The target is an NmrA-like domain-containing protein from Pseudomonadota.

Target sequence: MALPLGSGKTSPISAVDVARAVAAILDDPAPHIGQIYDLTGSESTDLDHYARVFSEALGRPIAYRDVPLPAWSEGLRQAKYPEHVVRHLSAMAELTKQGRYDRMTDTLRKLTGEAPTNMRDFVKLHAAEFKQHGPTPS

Starting binder, a 70-residue helical minibinder: SMLDIFYFGEYMKNLPQYLKNPEAKKLAKQLKGKSAEEILKILIKYFNQFLKGKITLEEMFSKILEELAQ

Backbone model:
Amino acid sequence: MALPLGSGKTSPISAVDVARAVAAILDDPAPHIGQIYDLTGSESTDLDHYARVFSEALGRPIAYRDVPLPAWSEGLRQAKYPEHVVRHLSAMAELTKQGRYDRMTDTLRKLTGEAPTNMRDFVKLHAAEFKQHGPTPS
Amino acid sequence: SMLDIFYFGEYMKNLPQYLKNPEAKKLAKQLKGKSAEEILKILIKYFNQFLKGKITLEEMFSKILEELAQ
């Protein structure tokens, strides 16, 4: 995984758990109107850790390599990403490097009654999809 | 992309903000009870369109809510 995230820690939530949160919100939307929910996964750690998780779950070597943010952003432009998307992703990468995503919330449990699926279990359950769309080139 | 694994939730945290719109609020009340799996497919579809530049972030949320109300 070549990403411009430095030693930044992050707490990614699985897309399935995001969908569970959306289901809970839309089941009774009135109390949620106007809210911003900070959804986190089950841990906050660095990209070396997540690379090891992916490697173990997928049964193949995956490592994290920190890359310069300007070079990574230019790579997105060469891949024809829209400039507003490049700016959004670059800003979020910079915030990650600054520790702004090193946090944990109880929000998913409060919304759904269940804790977030940990990243290891999510990758194991969806291993076929990750083999097609994971960190490997196209 | 690889960043969609790490940032999908950060984009989706604002969904309740789009419930302020009276039309979106009406649509949310008309929801037909979808499974988390069905919701996930709809979220991913429009998130990918946003990443490709086919729709704006605001359009992404509007299209998500509109399809969920069907």

The site includes a largely nonpolar helical face of the target (A15, V18, A19, V22, L26), a loop with accessible backbone groups (I33 to D38), and a region of aromatic and aliphatic side chains that includes Y50, F54, W72, L89 and M92. Binder helix 1 reaches across all of these, while helix 3 lies mainly against the helical face. All structures and outcomes here come from a prediction model rather than measurement, and real binding may differ.

## Variant 1: K13L/P16M

K13L/P16M, in binder helix 1, weakens the modelled interaction relative to the starting design. Binder K13 and P16 make backbone hydrogen bonds to target Y37 and G34, respectively. Both bonds disappear, with L13 now against target L39 and M16 against target V22 and I25. The new nonpolar contacts apparently cannot replace the pairing with the loop, though neither substitution is isolated.

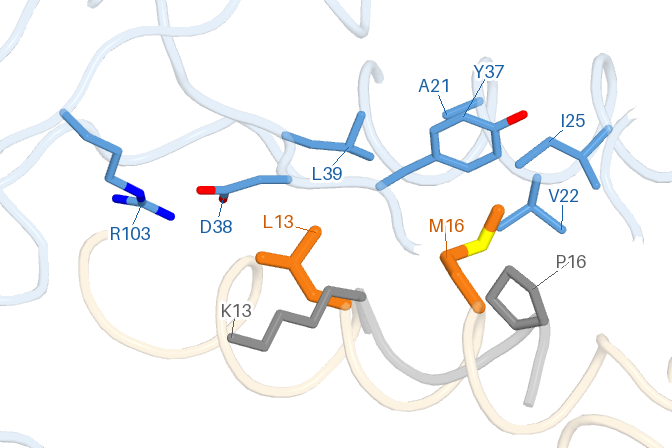
K13L/P16M near target V22, I25, Y37 and L39, with old side chains in gray, new ones in orange and target residues in blue. Dashes in these pictures mark polar contacts in a single prediction; some don't hold up in repeat predictions, and the text doesn't count them.

## Variant 2: N14I

With N14I, the modelled interaction gets stronger, and this variant becomes the current lead. The asparagine in helix 1 only grazes target I36, whereas isoleucine packs against it. A branched hydrocarbon is plausibly a better partner for that nonpolar side chain than an amide that prefers water. Elsewhere, binder Y11 gains a hydrogen bond to target H88.

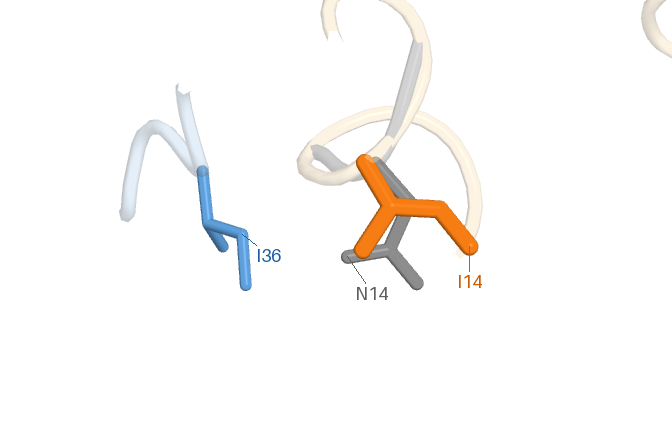
N14I beside target I36.

## Variant 3: L40A

L40A strengthens the modelled interaction and joins N14I in the current lead. This helix 3 position touches target A15 and V16 with either side chain. With alanine present, binder L43 also reaches target V18 and binder I44 reaches target A15, which suggests that removing bulk lets the two helices settle together more closely.

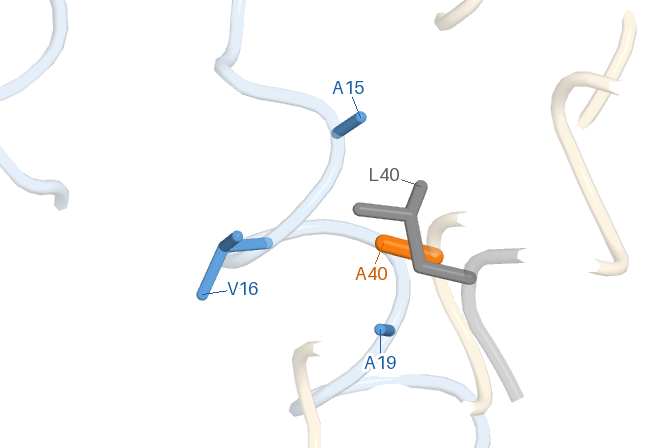
L40A facing target A15, V16 and A19.

## Variant 4: P16W

The modelled interaction gets weaker with P16W. Tryptophan keeps the backbone hydrogen bond to target G34 and the contact with Y37, gives up target Q35, and extends onto V22, I25 and L26. The added packing does not explain a decline. Possibly the compact proline ring, which also restricts the backbone, fits this loop better.

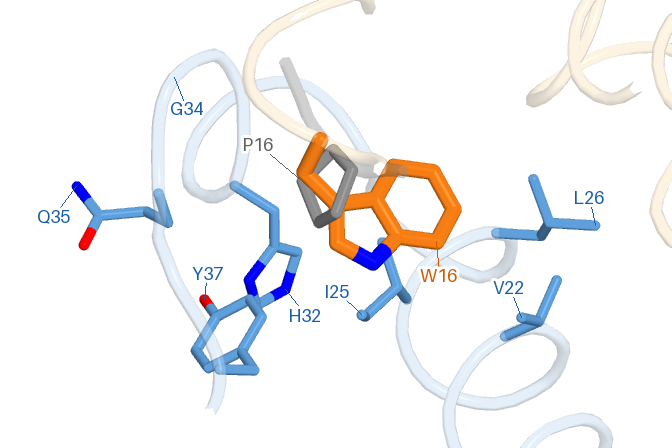
P16W among target V22, I25, L26, G34, Q35 and Y37.

## Variant 5: Y7P/L19I

Y7P/L19I gives a weaker modelled interaction than the current lead. In the lead, binder Y7 rests on target L89 and M92 and hydrogen-bonds to the L89 backbone. Proline touches the same residues but loses the bond, and may also distort helix 1, as neighbouring F6 loses target M1, L3 and P12. Binder position 19 retains target L26 and I33, so Y7P is the likelier cause, although it is not tested alone.

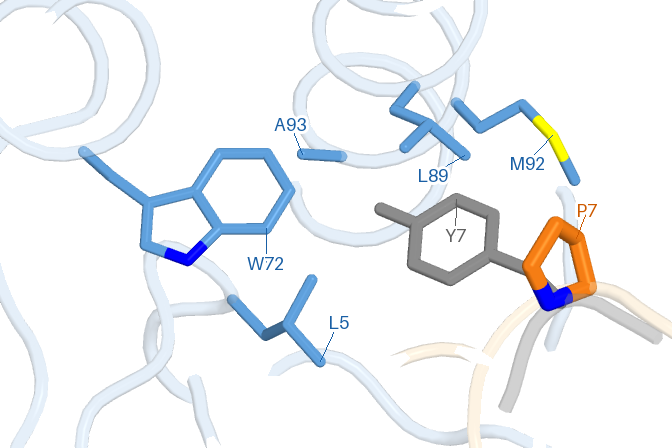
Y7P near target W72, L89 and M92.

## Variant 6: A24Q/L31E

A24Q/L31E leaves the modelled interaction about the same and is not carried forward. In binder helix 2, glutamine loses the contact that alanine makes with target P29. In the following binder loop, E31 still touches target L26 but no longer A23. New contacts elsewhere, including binder L15 with target V22, may offset these losses.

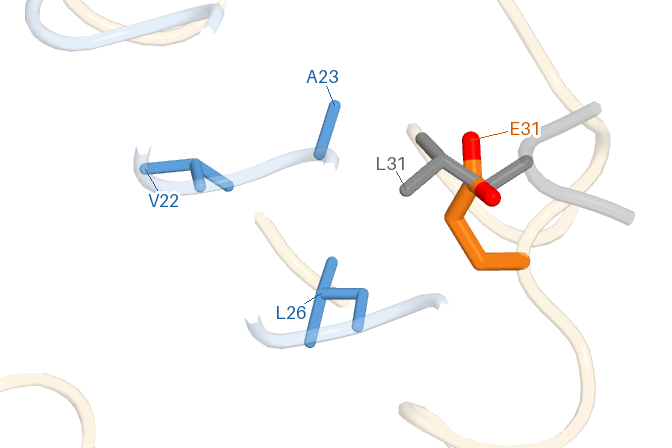
L31E beside target V22, A23 and L26.

## Variant 7: N21Q

The modelled interaction is essentially unchanged by N21Q, so the current lead stays. Asparagine in this binder loop only brushes target I33, and the longer glutamine does no more than brush A30 and I33. Neither amide appears to contribute much at this edge of the interface.

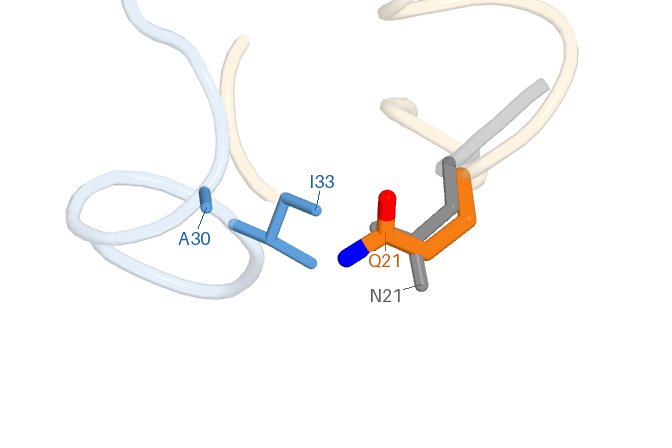
N21Q near target A30 and I33.

## Variant 8: A36L

A36L makes no appreciable difference to the modelled interaction and is set aside. Leucine in helix 3 packs against target V16, A19 and R20, which alanine hardly reaches. However, binder I5 and F6 lose target F54, and binder L43 loses target A19. The local gain may be balanced by a looser fit elsewhere.

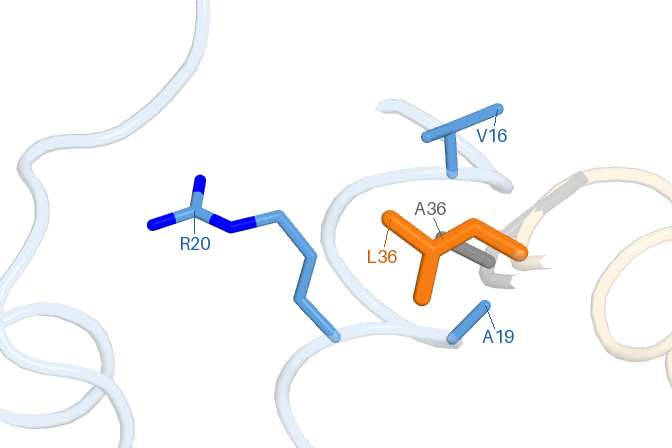
A36L facing target V16, A19 and R20.

## Variant 9: Y7N

Y7N makes the modelled interaction much weaker. Asparagine still touches target M92 but loses both the packing on target L89 and the hydrogen bond to its backbone. Nearby, binder L3 loses target Y81 and binder I5 loses target F54. A short polar side chain probably offers neither the reach of tyrosine nor the ring surface that suits these nonpolar surroundings.

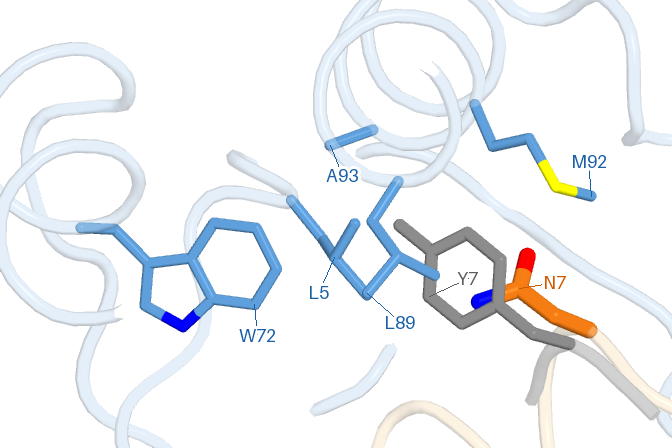
Y7N with target W72, L89, M92 and A93.

## Variant 10: L51F/K52N

With L51F/K52N in helix 3, the modelled interaction weakens. In the current lead, both binder residues lie against target Y81, and K52 hydrogen-bonds to the backbone of target A79. F51 contacts target L89 instead, while N52 trades the lysine's contacts for a hydrogen bond to Y81. Reduced packing around target Y81 is a plausible cause, but the two substitutions cannot be separated.

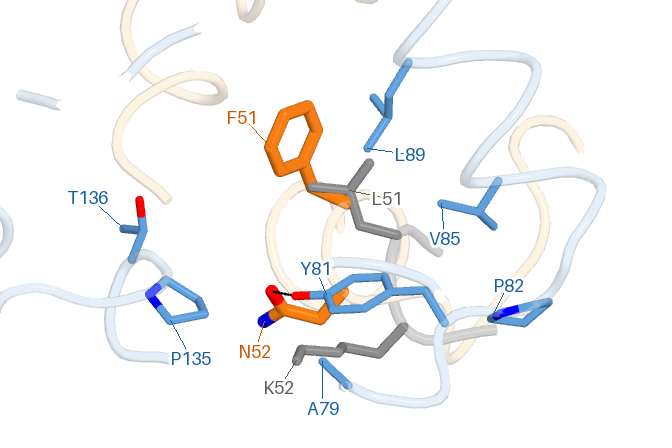
L51F/K52N near target A79, Y81 and L89.

## Variant 11: F50Y/K52F

The modelled interaction holds roughly steady with F50Y/K52F, and the current lead is retained. Binder Y50 settles against target V85, which phenylalanine only skims. Binder F52 keeps the packing on target Y81 but loses the hydrogen bond to A79. Either that bond matters little or the gain at position 50 compensates.

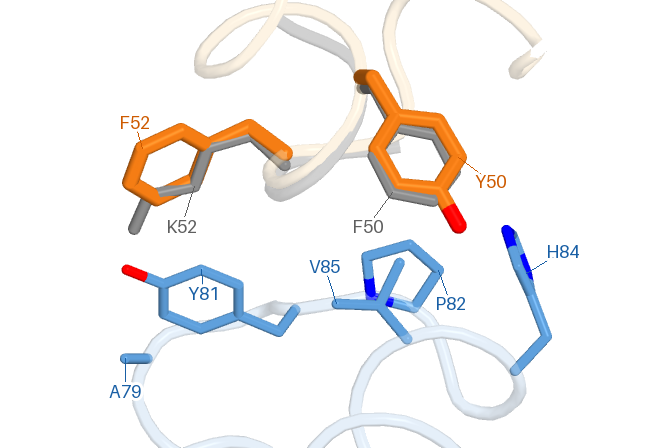
F50Y/K52F near target A79, Y81, H84 and V85.

## Variant 12: S1A/I44F

S1A/I44F weakens the modelled interaction sharply. The binder's first residue makes only glancing contact with target H133 in either form. In helix 3, I44 packs against target A15, but the larger phenylalanine scarcely touches it. Binder Y7 also switches its hydrogen bonding from target L89 to M92, A93 and T96. A poorly accommodated ring at position 44 may shift the binder, though the pair leaves this unproven.

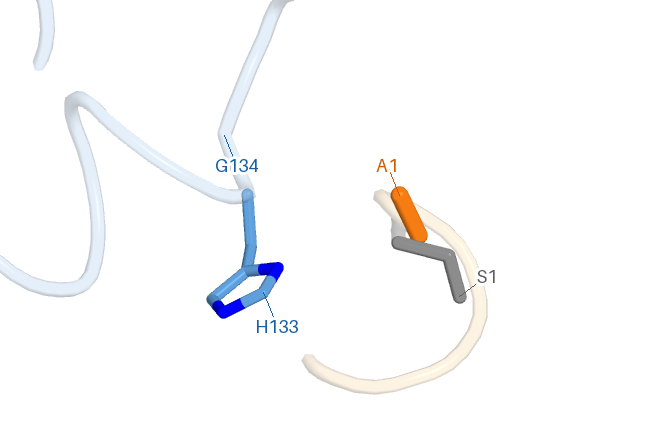
S1A beside target H133 and G134.

## Variant 13: E10D

E10D has little effect on the modelled interaction and is not kept. The shorter acid in helix 1 loses the salt bridge to target R103 and gains a hydrogen bond to target Y101. It still packs against target M92 and Y101 and remains near the like charge of D38. The salt bridge therefore seems replaceable.

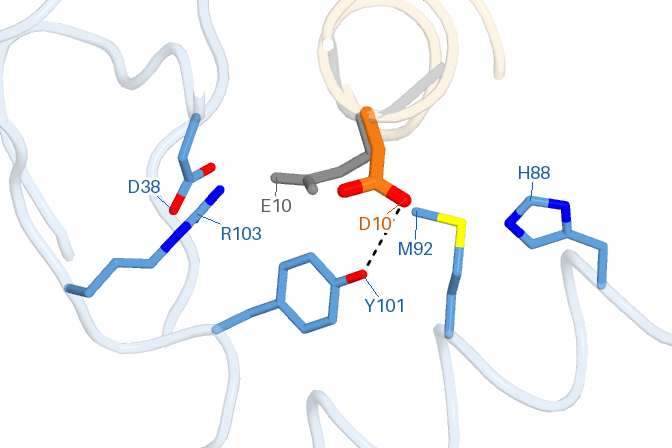
E10D among target D38, M92, Y101 and R103.

## Variant 14: Y7L/K13F

The modelled interaction is far weaker with Y7L/K13F. Binder L7 keeps contact with target L89 and M92 but has no hydroxyl to bond to the L89 backbone. Binder F13 spreads over target I36 to L39, yet its backbone hydrogen bond to Y37 is gone. Losing polar anchors at separate points along helix 1 may explain the size of the drop, although each substitution's share is unknown.

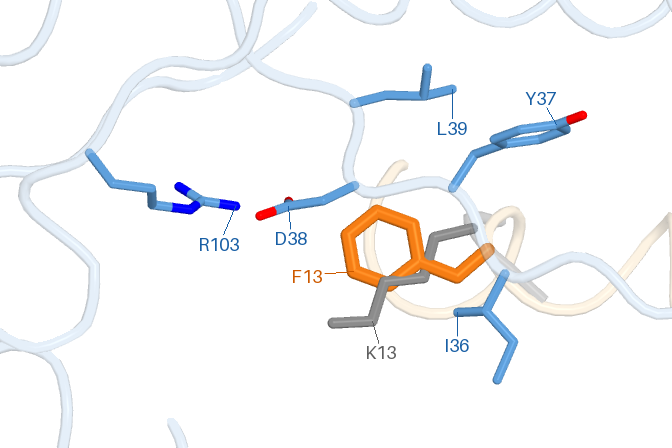
K13F along target I36, Y37, D38 and L39.

## Variant 15: P16V

P16V yields a weaker modelled interaction. Valine retains target Y37 but loses Q35 and the backbone hydrogen bond to G34. Binder K13 also loses its backbone pairing with target Y37, forming a salt bridge with D38 instead. Since tryptophan fares worse even with the G34 bond intact, proline's advantage probably lies in its overall shape rather than that bond alone.

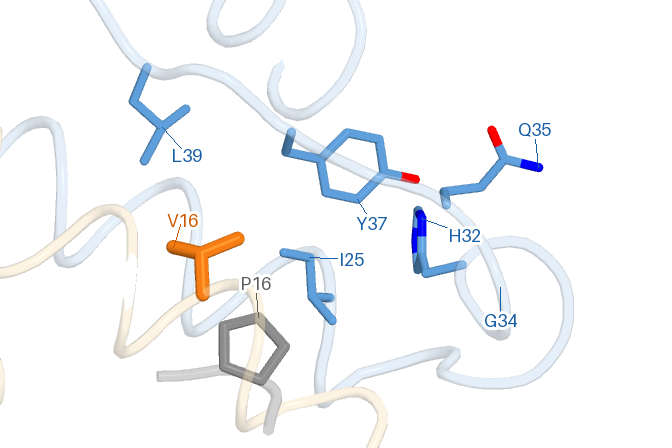
P16V near target G34, Q35 and Y37.

## Variant 16: S1V/N21M

Combining S1V/N21M weakens the modelled interaction. Both binder loop positions go from marginal contact to real packing, V1 against target H133 and M21 against target A30 and I33. Binder F6 loses target M1, but that also happens in variants that perform like the lead. The contacts do not explain this result.

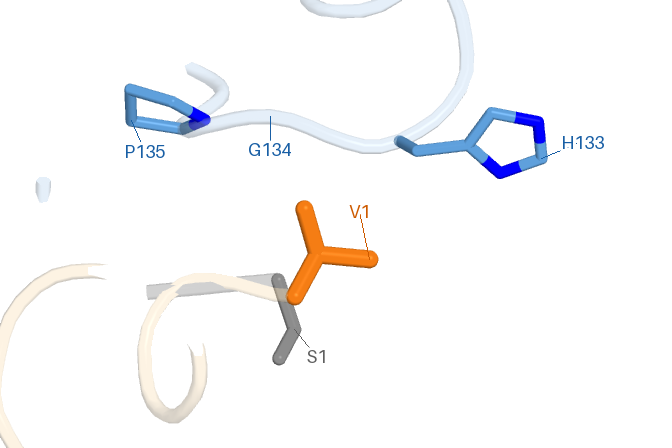
S1V beside target H133, G134 and P135.

## Variant 17: Y7M

With Y7M, the modelled interaction gets weaker. Methionine preserves the packing against target L89 and M92 but loses the hydrogen bond to the L89 backbone. The decline is smaller than with asparagine, which also loses the L89 packing. Together, these single substitutions suggest that tyrosine's nonpolar bulk and its hydroxyl both contribute.

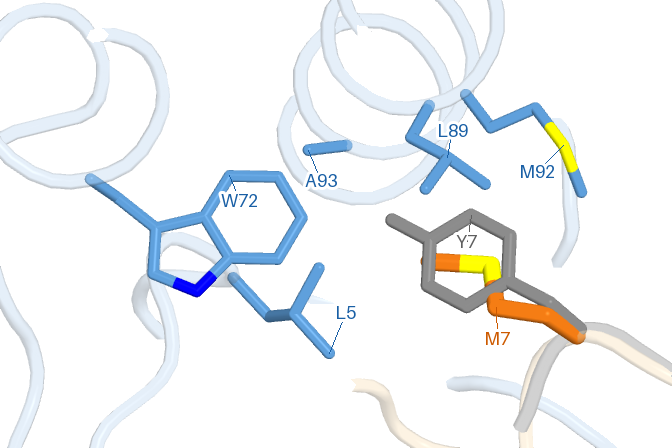
Y7M near target W72, L89 and M92.

## Variant 18: K25L/L31Y

K25L/L31Y strengthens the modelled interaction, and both substitutions enter the current lead. In helix 2, K25 has no consistent partner, whereas leucine packs against target I33. Binder Y31 covers target A23 and L26, as leucine does. Binder Q17 also gains a backbone hydrogen bond to target Q35. Better nonpolar coverage and fuller pairing with the loop may both help, but neither substitution can be credited alone.

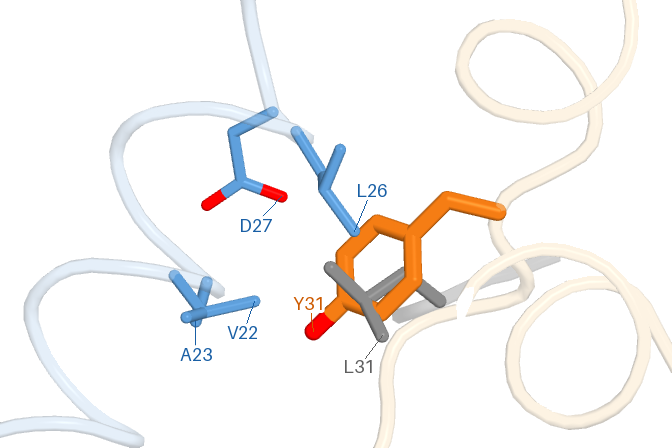
L31Y beside target V22, A23, L26 and D27.

## Variant 19: L3E

L3E leaves the modelled interaction at about the same strength and is not adopted. Binder L3, early in helix 1, packs against target W72, Y81 and L89, while glutamate lies against target M1 and L3 instead. The charged side chain seems to avoid the hydrophobic cluster, and gains elsewhere, such as a hydrogen bond from binder E10 to target Y101, may compensate.

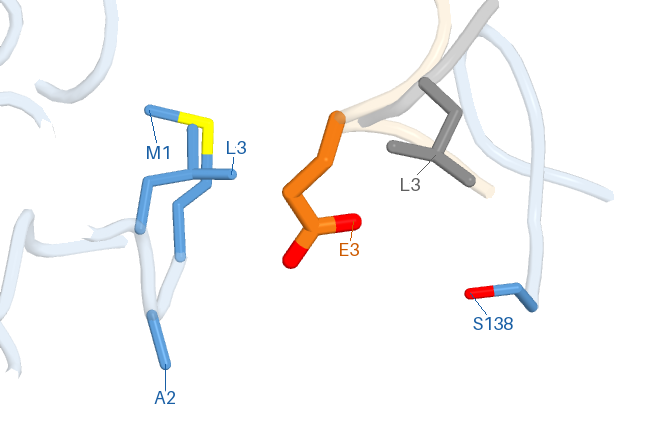
L3E near target M1, A2, L3 and S138, with the old binder laid onto the new pose.

## The best design

The best design overall is variant 18, which carries N14I/K25L/L31Y/L40A. Its modelled interaction is much stronger than that of the starting design, and its interface is predicted with confidence.

Final sequence: SMLDIFYFGEYMKILPQYLKNPEALKLAKQYKGKSAEEIAKILIKYFNQFLKGKITLEEMFSKILEELAQ

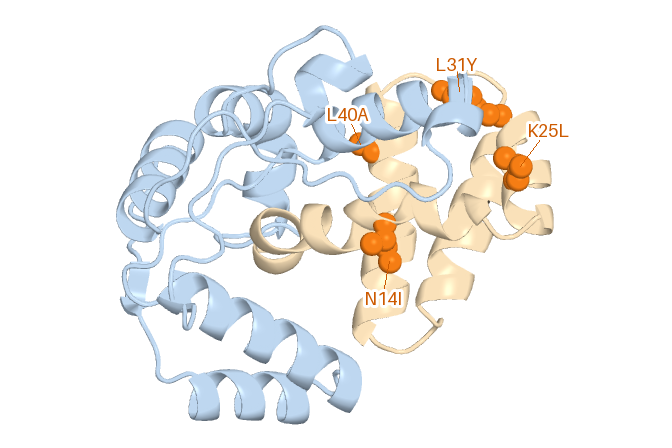
The whole final complex, with the target in pale blue, the binder in pale orange and the side chains that differ from the start as orange spheres.

## What this target wants from a binder

The predictions favor a binder whose first helix combines hydrophobic packing with hydrogen bonds to the target backbone. Tyrosine is preferred at binder position 7, where it packs against target W72, L89 and M92 and bonds to the L89 backbone. Binder K13, P16 and Q17 pair with the target loop at Y37, G34 and Q35, and every variant that replaces Y7, K13 or P16 is predicted to be weaker. Binder F6 sits among target P12, L47, Y50 and F54, though no substitution tests it.

Around these anchors, the predictions favor nonpolar side chains sized to the available space: binder I14 against target I36, a small A40 and an aliphatic I44 against target A15, and L25 together with Y31 over target I33, A23 and L26. Keeping binder positions 51 and 52 packed against target Y81 also appears useful. Binder positions 3, 10, 24 and 36 tolerate the changes tried.

The predictions argue against short polar or purely aliphatic residues at position 7, against trading backbone pairing with the loop for more hydrophobic contact and, less certainly, against an aromatic ring at position 44. Extra packing by itself does not reliably strengthen the modelled interaction.